# Reading the interface of a minibinder, swap by swap

The target is a polymerase beta nucleotidyltransferase domain-containing protein from unclassified Candidatus Omnitrophota.

Target sequence: MKVDSFGQSPLLFLEVVKILKKRDISYAVIGAFAASFYGVIRASIDIDAIISINKIAANINDLLDDLKRSGYKITFRMGDQADPIGAVINVEDKYKNRVDLLMNIRSIDDDVFKRSVQTSFMDQNINIIGLEDFIAMKIFAGSPKDLNDVRGVIDISGNGFNSTLLKKLLTKQGNKALKILDALIKKQNS

Starting minibinder: MSEKEILEKLYEMLKKAVEEGGFLNPKFIIDLLEVAKRGDEEEFYALAFPVLIAIEGRMLRRRRR

Predicted structure:
Amino acid sequence: MKVDSFGQSPLLFLEVVKILKKRDISYAVIGAFAASFYGVIRASIDIDAIISINKIAANINDLLDDLKRSGYKITFRMGDQADPIGAVINVEDKYKNRVDLLMNIRSIDDDVFKRSVQTSFMDQNINIIGLEDFIAMKIFAGSPKDLNDVRGVIDISGNGFNSTLLKKLLTKQGNKALKILDALIKKQNS
Amino acid sequence: MSEKEILEKLYEMLKKAVEEGGFLNPKFIIDLLEVAKRGDEEEFYALAFPVLIAIEGRMLRRRRR
Repeated sequence: MKVDSFGQSPLLFLEVVKILKKRDISYAVIGAFAASFYGVIRASIDIDAIISINKIAANINDLLDDLKRSGYKITFRMGDQADPIGAVINVEDKYKNRVDLLMNIRSIDDDVFKRSVQTSFMDQNINIIGLEDFIAMKIFAGSPKDLNDVRGVIDISGNGFNSTLLKKLLTKQGNKALKILDALIKKQNS
Repeated sequence: MSEKEILEKLYEMLKKAVEEGGFLNPKFIIDLLEVAKRGDEEEFYALAFPVLIAIEGRMLRRRRR
């Protein structure tokens, strides 16, 4: 199915993935679309994905050029030293569909891509952030909406996440993150 | 997207869920039908694609038992 209107950012994302694969750039879908994959369904206009800065030994300008040659409007923004996100590429097509490619996220290491989950979507394979990394990223963000997403995916997965891995990921954020997880689990059990 | 196309896509989603032993919360189907009745193509896609990936996620989890 080809992009032919607004509201089709997931289809735009499939085209962006083709470019990422040609450049051997690892990626994983995050955000609302990943929440939906894990069963907390969110209506979504945009698609967010993380991409590997360490695998982009090629320069970022080559990726930007490929995206521009495909006819997309590209905005590239670098975060300051206080930002948890080091850089963002915004990809927009002529229908105003949007894909954000996020880089250098402070709370995420390169093993996130190895733990990603491959699934079929619209007859193409895509990579979704792994469940434990998804939870860790939402706890780091820490808004009430993010924590509600965590409660939802824990409820749906039951014992289906790796507690040892999750605690390891949260320890890298500090003791506050572990306390947040413990509080979320205790409310579920109340 | 026309009403016919929306209904055909909805049928495909439900058929896939039944055949592969997945479950789709009926509320999301009702929400899609409400959007289709309003004729809001943008709102329909904004919900339909998340529902499709949710079905894929559920089926993958069931196959991995």

Every structure and binding outcome here is predicted by modeling the interface, and none is measured.

## Helix 3 and the target's loops

Problem: How does E3S+A46R affect the starting binder?

Solution: Predicted affinity increases, and this variant becomes the parent sequence. In helix 3, A46 shares a backbone hydrogen bond with target S44, whereas R46 rests against target A43. Loop position 3 has no steady contact either way, and the contacts do not clearly explain the gain.

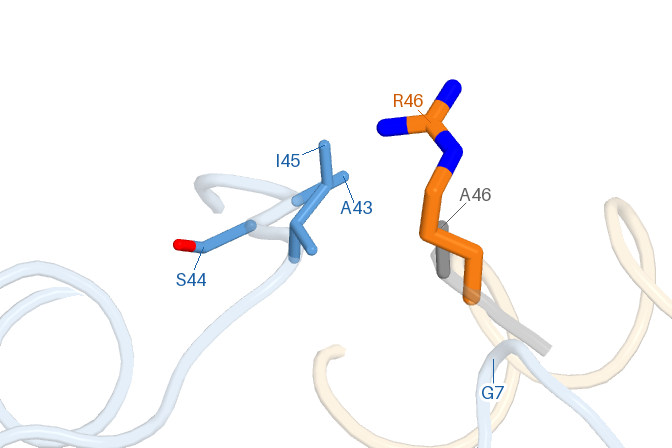
A46R, with the old side chain in gray, the new in orange, and target G7, A43, S44 and I45 in blue. Each close-up shows one of several predicted models, with close polar atoms joined by dashes; the text counts only contacts that most of the models share.

Problem: What follows from the swaps I6Y+F49W+A54V?

Solution: Predicted affinity decreases sharply, and the binder cannot be placed reliably. In the parent sequence, F49 nestles among target Q8, P10, L11, F121 and M122, A54 meets target I41, and I6 in helix 1 grazes target M122. All three swaps add bulk, so crowding is plausible.

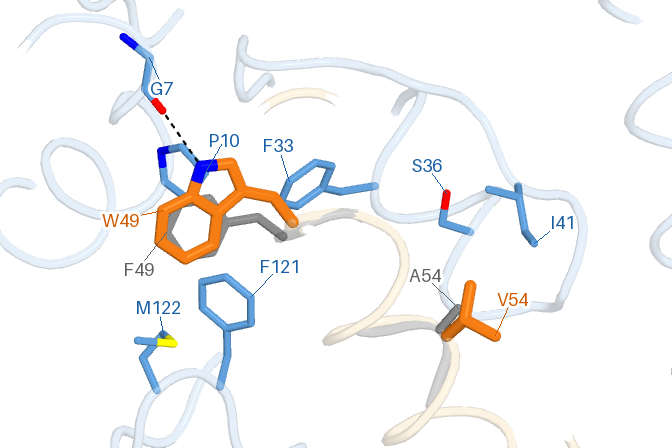
F49W+A54V near target P10, F33, I41, F121 and M122.

Problem: How does Y45H+P50T compare with the parent sequence?

Solution: It is expected to enhance affinity and is carried forward. H45 stays against target G7 and Q8, trading contact with target S5 for a hydrogen bond to the F6 backbone. T50 keeps target A43 but loses R42, while binder R46 gains a backbone hydrogen bond with target G7. Removing proline may also steady helix 3, though neither swap is tested alone.

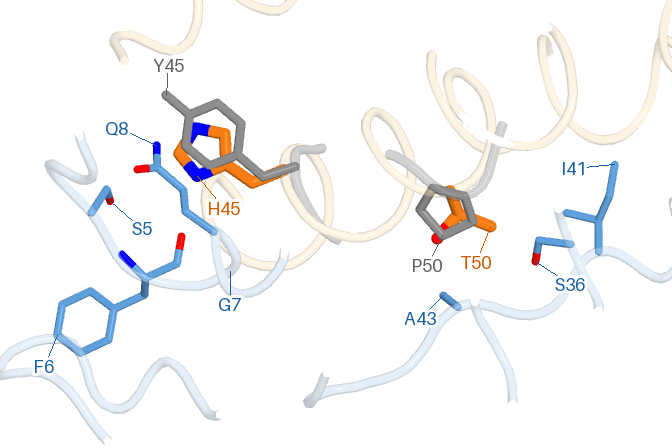
Y45H+P50T beside target S5, F6, G7, Q8 and A43.

Problem: What does E42D+L52I+I53V+E56R, all in helix 3, do?

Solution: It is predicted to weaken binding. D42 retains target F6, I52 sits more firmly on target F121 and M122, V53 adds target S36, and R56 hydrogen-bonds to the target's S120 backbone. Binder S2 loses a backbone hydrogen bond to target D4, but the contacts give no clear cause.

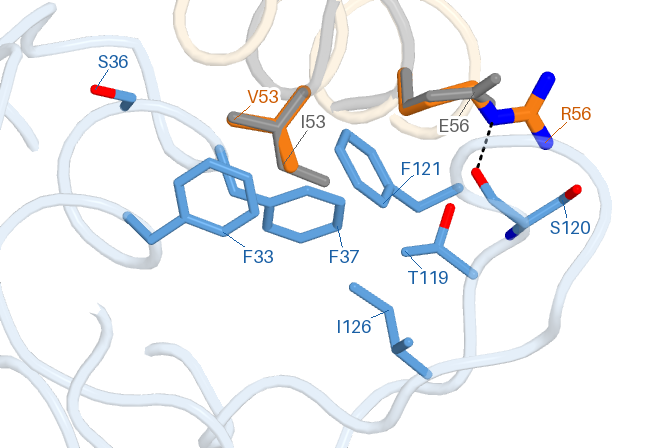
I53V+E56R with target F33, S36, F37, S120 and F121.

Problem: How does the variant E41N+R46M fare?

Solution: It is predicted to be deleterious. M46 lies against target S44 and I45 without the backbone bond to target G7, and binder T50 leaves target A43. N41 loses a faint contact with target S5. Since methionine could make the same backbone bond, the helix may have shifted.

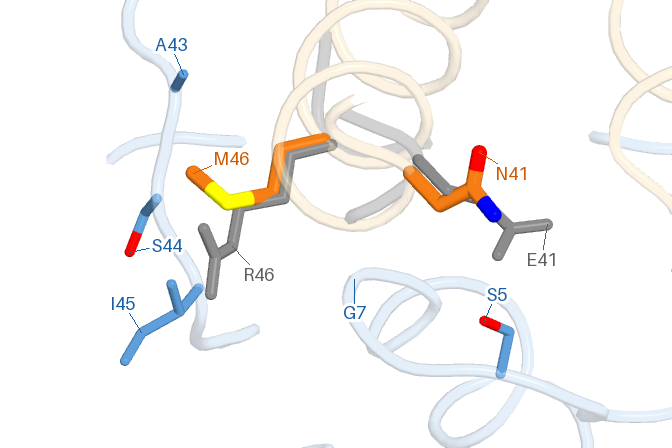
E41N+R46M near target S5, G7, A43, S44 and I45.

Problem: What is the effect of E42L+H45Y+E56S?

Solution: It is expected to reduce affinity. Y45 regains target S5 but lacks the hydrogen bond to target F6, and the bond between binder R46 and target G7 disappears again. L42 still touches target F6. New hydrogen bonds from S56 to target T119 and S120 apparently do not compensate.

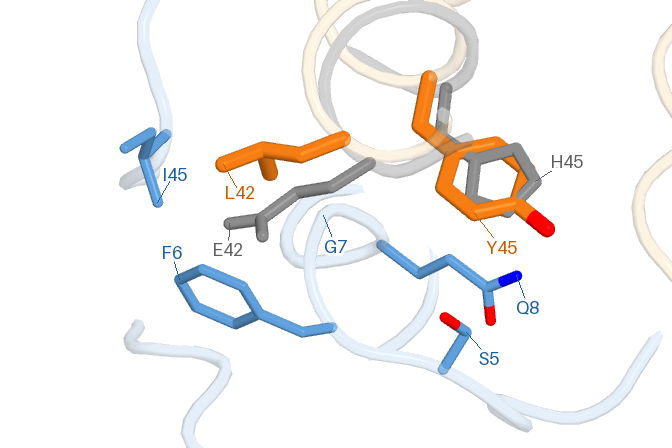
E42L+H45Y along target S5, F6, G7 and Q8.

## The aromatic patch and the N-terminal loop

Problem: Does I53L+L60F change predicted binding?

Solution: The pair is predicted to be neutral and is not kept. L53 meets the same target rings as I53, those of F33, F37 and F121, as suits a hydrophobe of equal size. F60 makes fuller contact with target F37 and V117, with no evident net benefit.

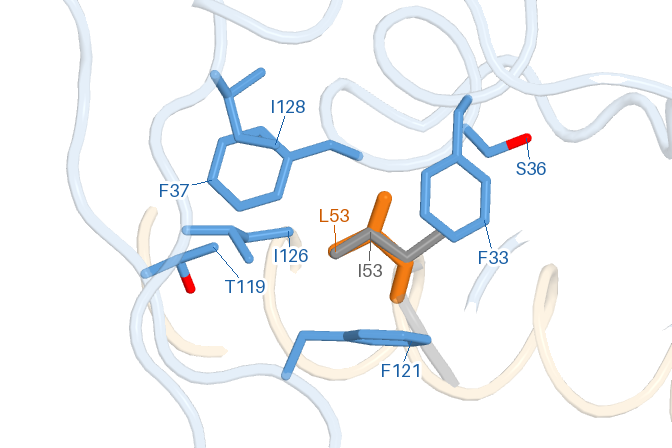
I53L among target F33, F37 and F121.

Problem: What happens with L10I+H45F+L52V+L60Y?

Solution: This variant is predicted to strengthen binding and becomes the parent sequence. I10 in helix 1 reaches target M122, V52 settles on target F121, and Y60 covers target F37 and V117. F45 lies along target S5, G7 and Q8 without histidine's hydrogen bond, and binder I6 gains target M1 and L11. Broader nonpolar packing may outweigh the lost hydrogen bonds, including those of binder M1.

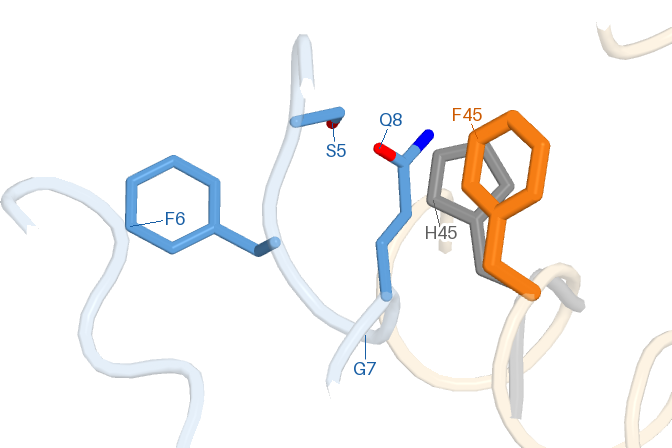
H45F against target S5, F6, G7 and Q8.

Problem: How does the binder respond to S2A+F45A?

Solution: Predicted affinity decreases. A2, in the binder's opening loop, loses serine's hydrogen bond to target D4, and A45 touches only target G7. Binder I10 and E41 also lose target M122 and S5, respectively. A methyl group probably covers the target's loop less well than a ring.

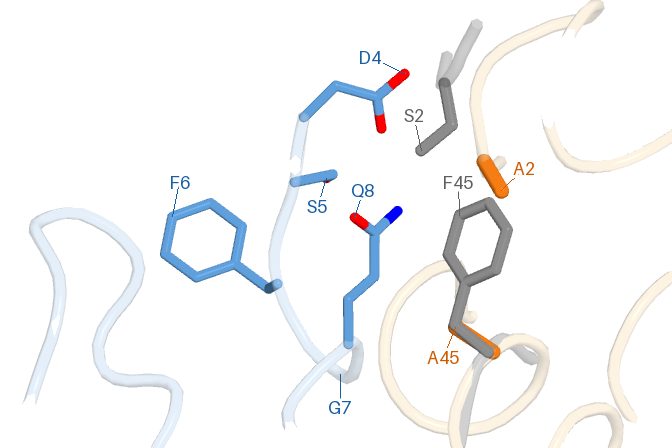
S2A+F45A near target D4, S5, G7 and Q8.

Problem: What is the outcome of K9A+I53W+R65H?

Solution: The swaps are predicted to weaken binding. A9 in helix 1 gives up a salt bridge to target D123, while terminal position 65 has no steady contact. W53 adds target V29, I47, I126 and I128, plus a hydrogen bond to the target's F33 backbone. The lost charge pair or an overfilled pocket could outweigh these additions.

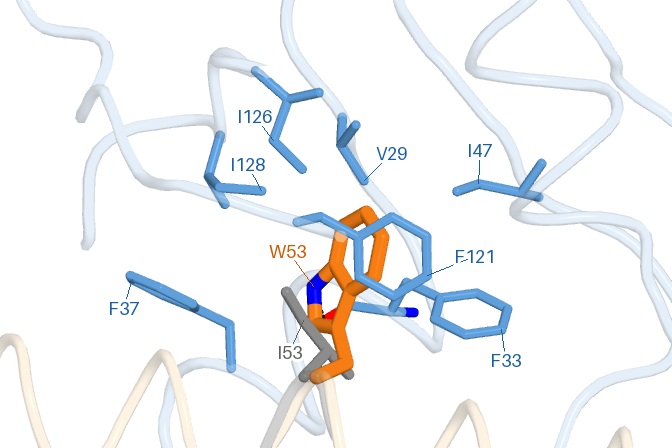
I53W amid target V29, F33, F37, I47, F121, I126 and I128.

Problem: Where does S2A+F28E+V51L leave the binder?

Solution: It is predicted to be beneficial, and all three swaps enter the parent sequence. The contacts do not explain why: A2 loses the hydrogen bond to target D4, E28 in helix 2 only brushes target I41 where F28 packed, and position 51 has no steady contact. Because S2A is tolerated here, F45A is the likelier cause of the decline with S2A+F45A.

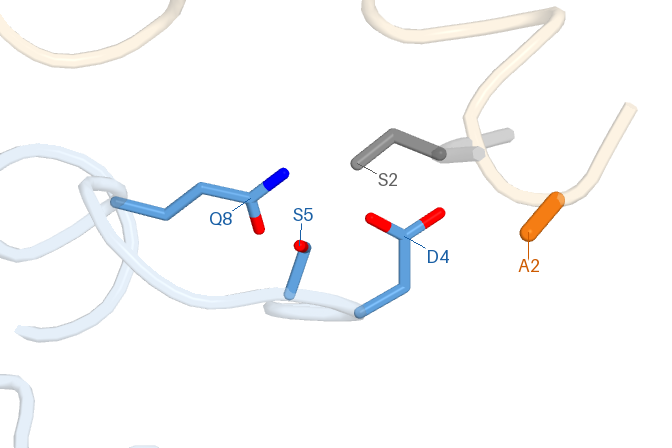
S2A beside target D4, S5 and Q8.

Problem: What does S3I+F49A do to the interface?

Solution: It is expected to reduce affinity. A49 keeps target P10 and F121 but loses Q8, L11 and M122, probably leaving a hydrophobic gap. I3 drops the backbone hydrogen bond to target D4. Helix 1 contacts also rearrange, with binder I6 leaving target M1 and L11.

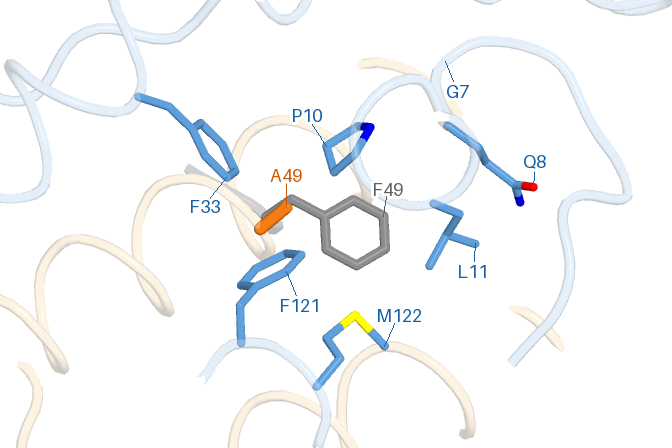
F49A among target Q8, P10, L11, F121 and M122.

## Around target F37 and D123

Problem: How does R58Y+R61H, late in helix 3, perform?

Solution: Predicted affinity decreases. R61 hydrogen-bonds to the target's F37 backbone and leans on target Y38 and I156, whereas H61 keeps only Y38, perhaps for lack of reach. Position 58 makes only glancing contact with either side chain.

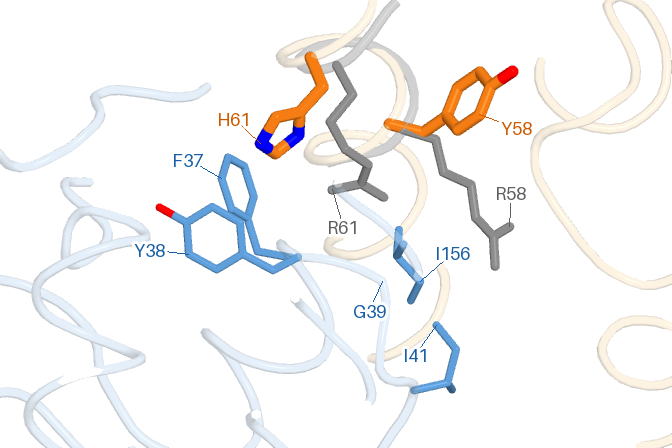
R58Y+R61H near target F37, Y38, I41 and I156.

Problem: What results from E41P+I53R+E56D+R64S?

Solution: It is predicted to be strongly deleterious, with no dependable bound arrangement. In the parent sequence, E41 hydrogen-bonds to target S5, R64 to the target's G160 backbone, and E56 touches target F37 and S120. Burying R53's charge among target F33, F37 and F121 is probably costly, though the other swaps may contribute.

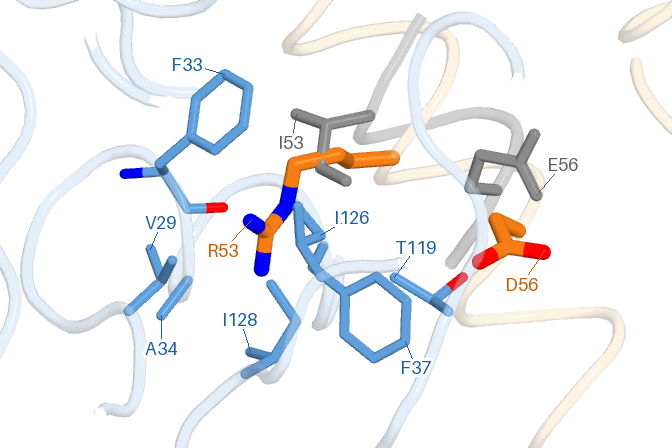
I53R+E56D laid onto the parent sequence's pose, near target F33, F37, T119 and I126.

Problem: How does S3K+K9H compare with the parent sequence?

Solution: Predicted affinity is about unchanged, so the parent sequence stays. K3 keeps the backbone hydrogen bond to target D4 and also packs against it. H9 retains target M1 and M122 and replaces the salt bridge to target D123 with a hydrogen bond, suggesting that either polar link may serve.

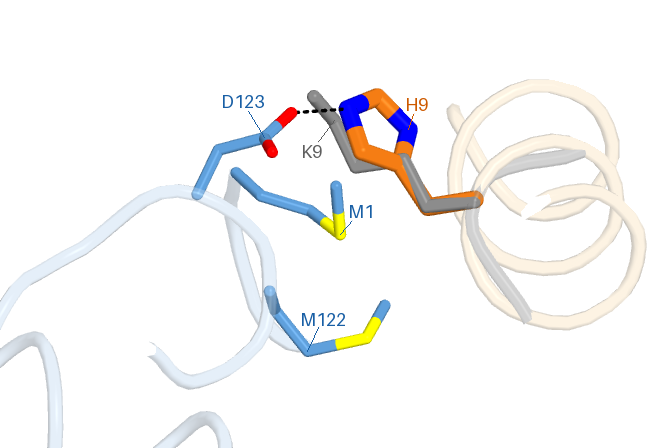
K9H beside target M1, M122 and D123.

## The whole interface

The best design comes from the S2A+F28E+V51L variant and is predicted to bind far more strongly than the start. Altogether it carries S2A+E3S+L10I+F28E+Y45F+A46R+P50T+V51L+L52V+L60Y.

Final sequence: MASKEILEKIYEMLKKAVEEGGFLNPKEIIDLLEVAKRGDEEEFFRLAFTLVIAIEGRMYRRRRR

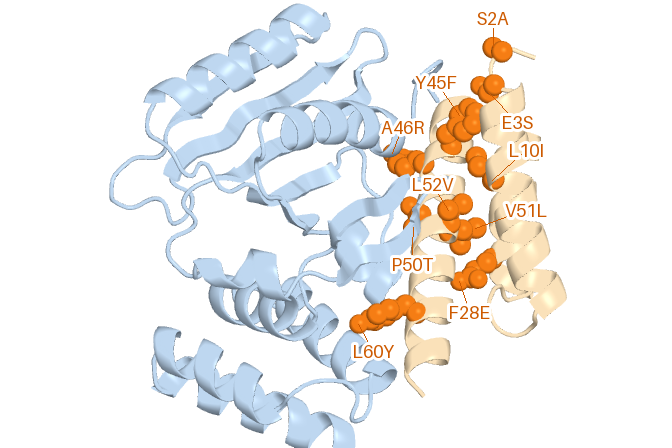
The final complex, with the target pale blue, the binder pale orange and side chains that differ from the start as orange spheres.

Because every variant combines swaps, preferences at single positions are inferences. The predictions favor a hydrophobic center on binder helix 3: phenylalanine at 49 against target P10, L11, F121 and M122, and isoleucine or leucine at 53 against target F33, F37 and F121. Binder V52 and Y60 extend that surface.

Around this center, they favor a ring at 45, phenylalanine in the best design, with R46 and T50 along the target's loops, and a long hydrogen-bond donor such as R61 reaching the target's F37 backbone. Helix 1 contributes nonpolar I6 and I10, and a polar partner for target D123 at 9.

The predictions disfavor variants with alanine at 9, 45 or 49, methionine at 46, tryptophan at 49 or 53, arginine at 53, or histidine at 61. Added contacts alone do not reliably raise predicted affinity.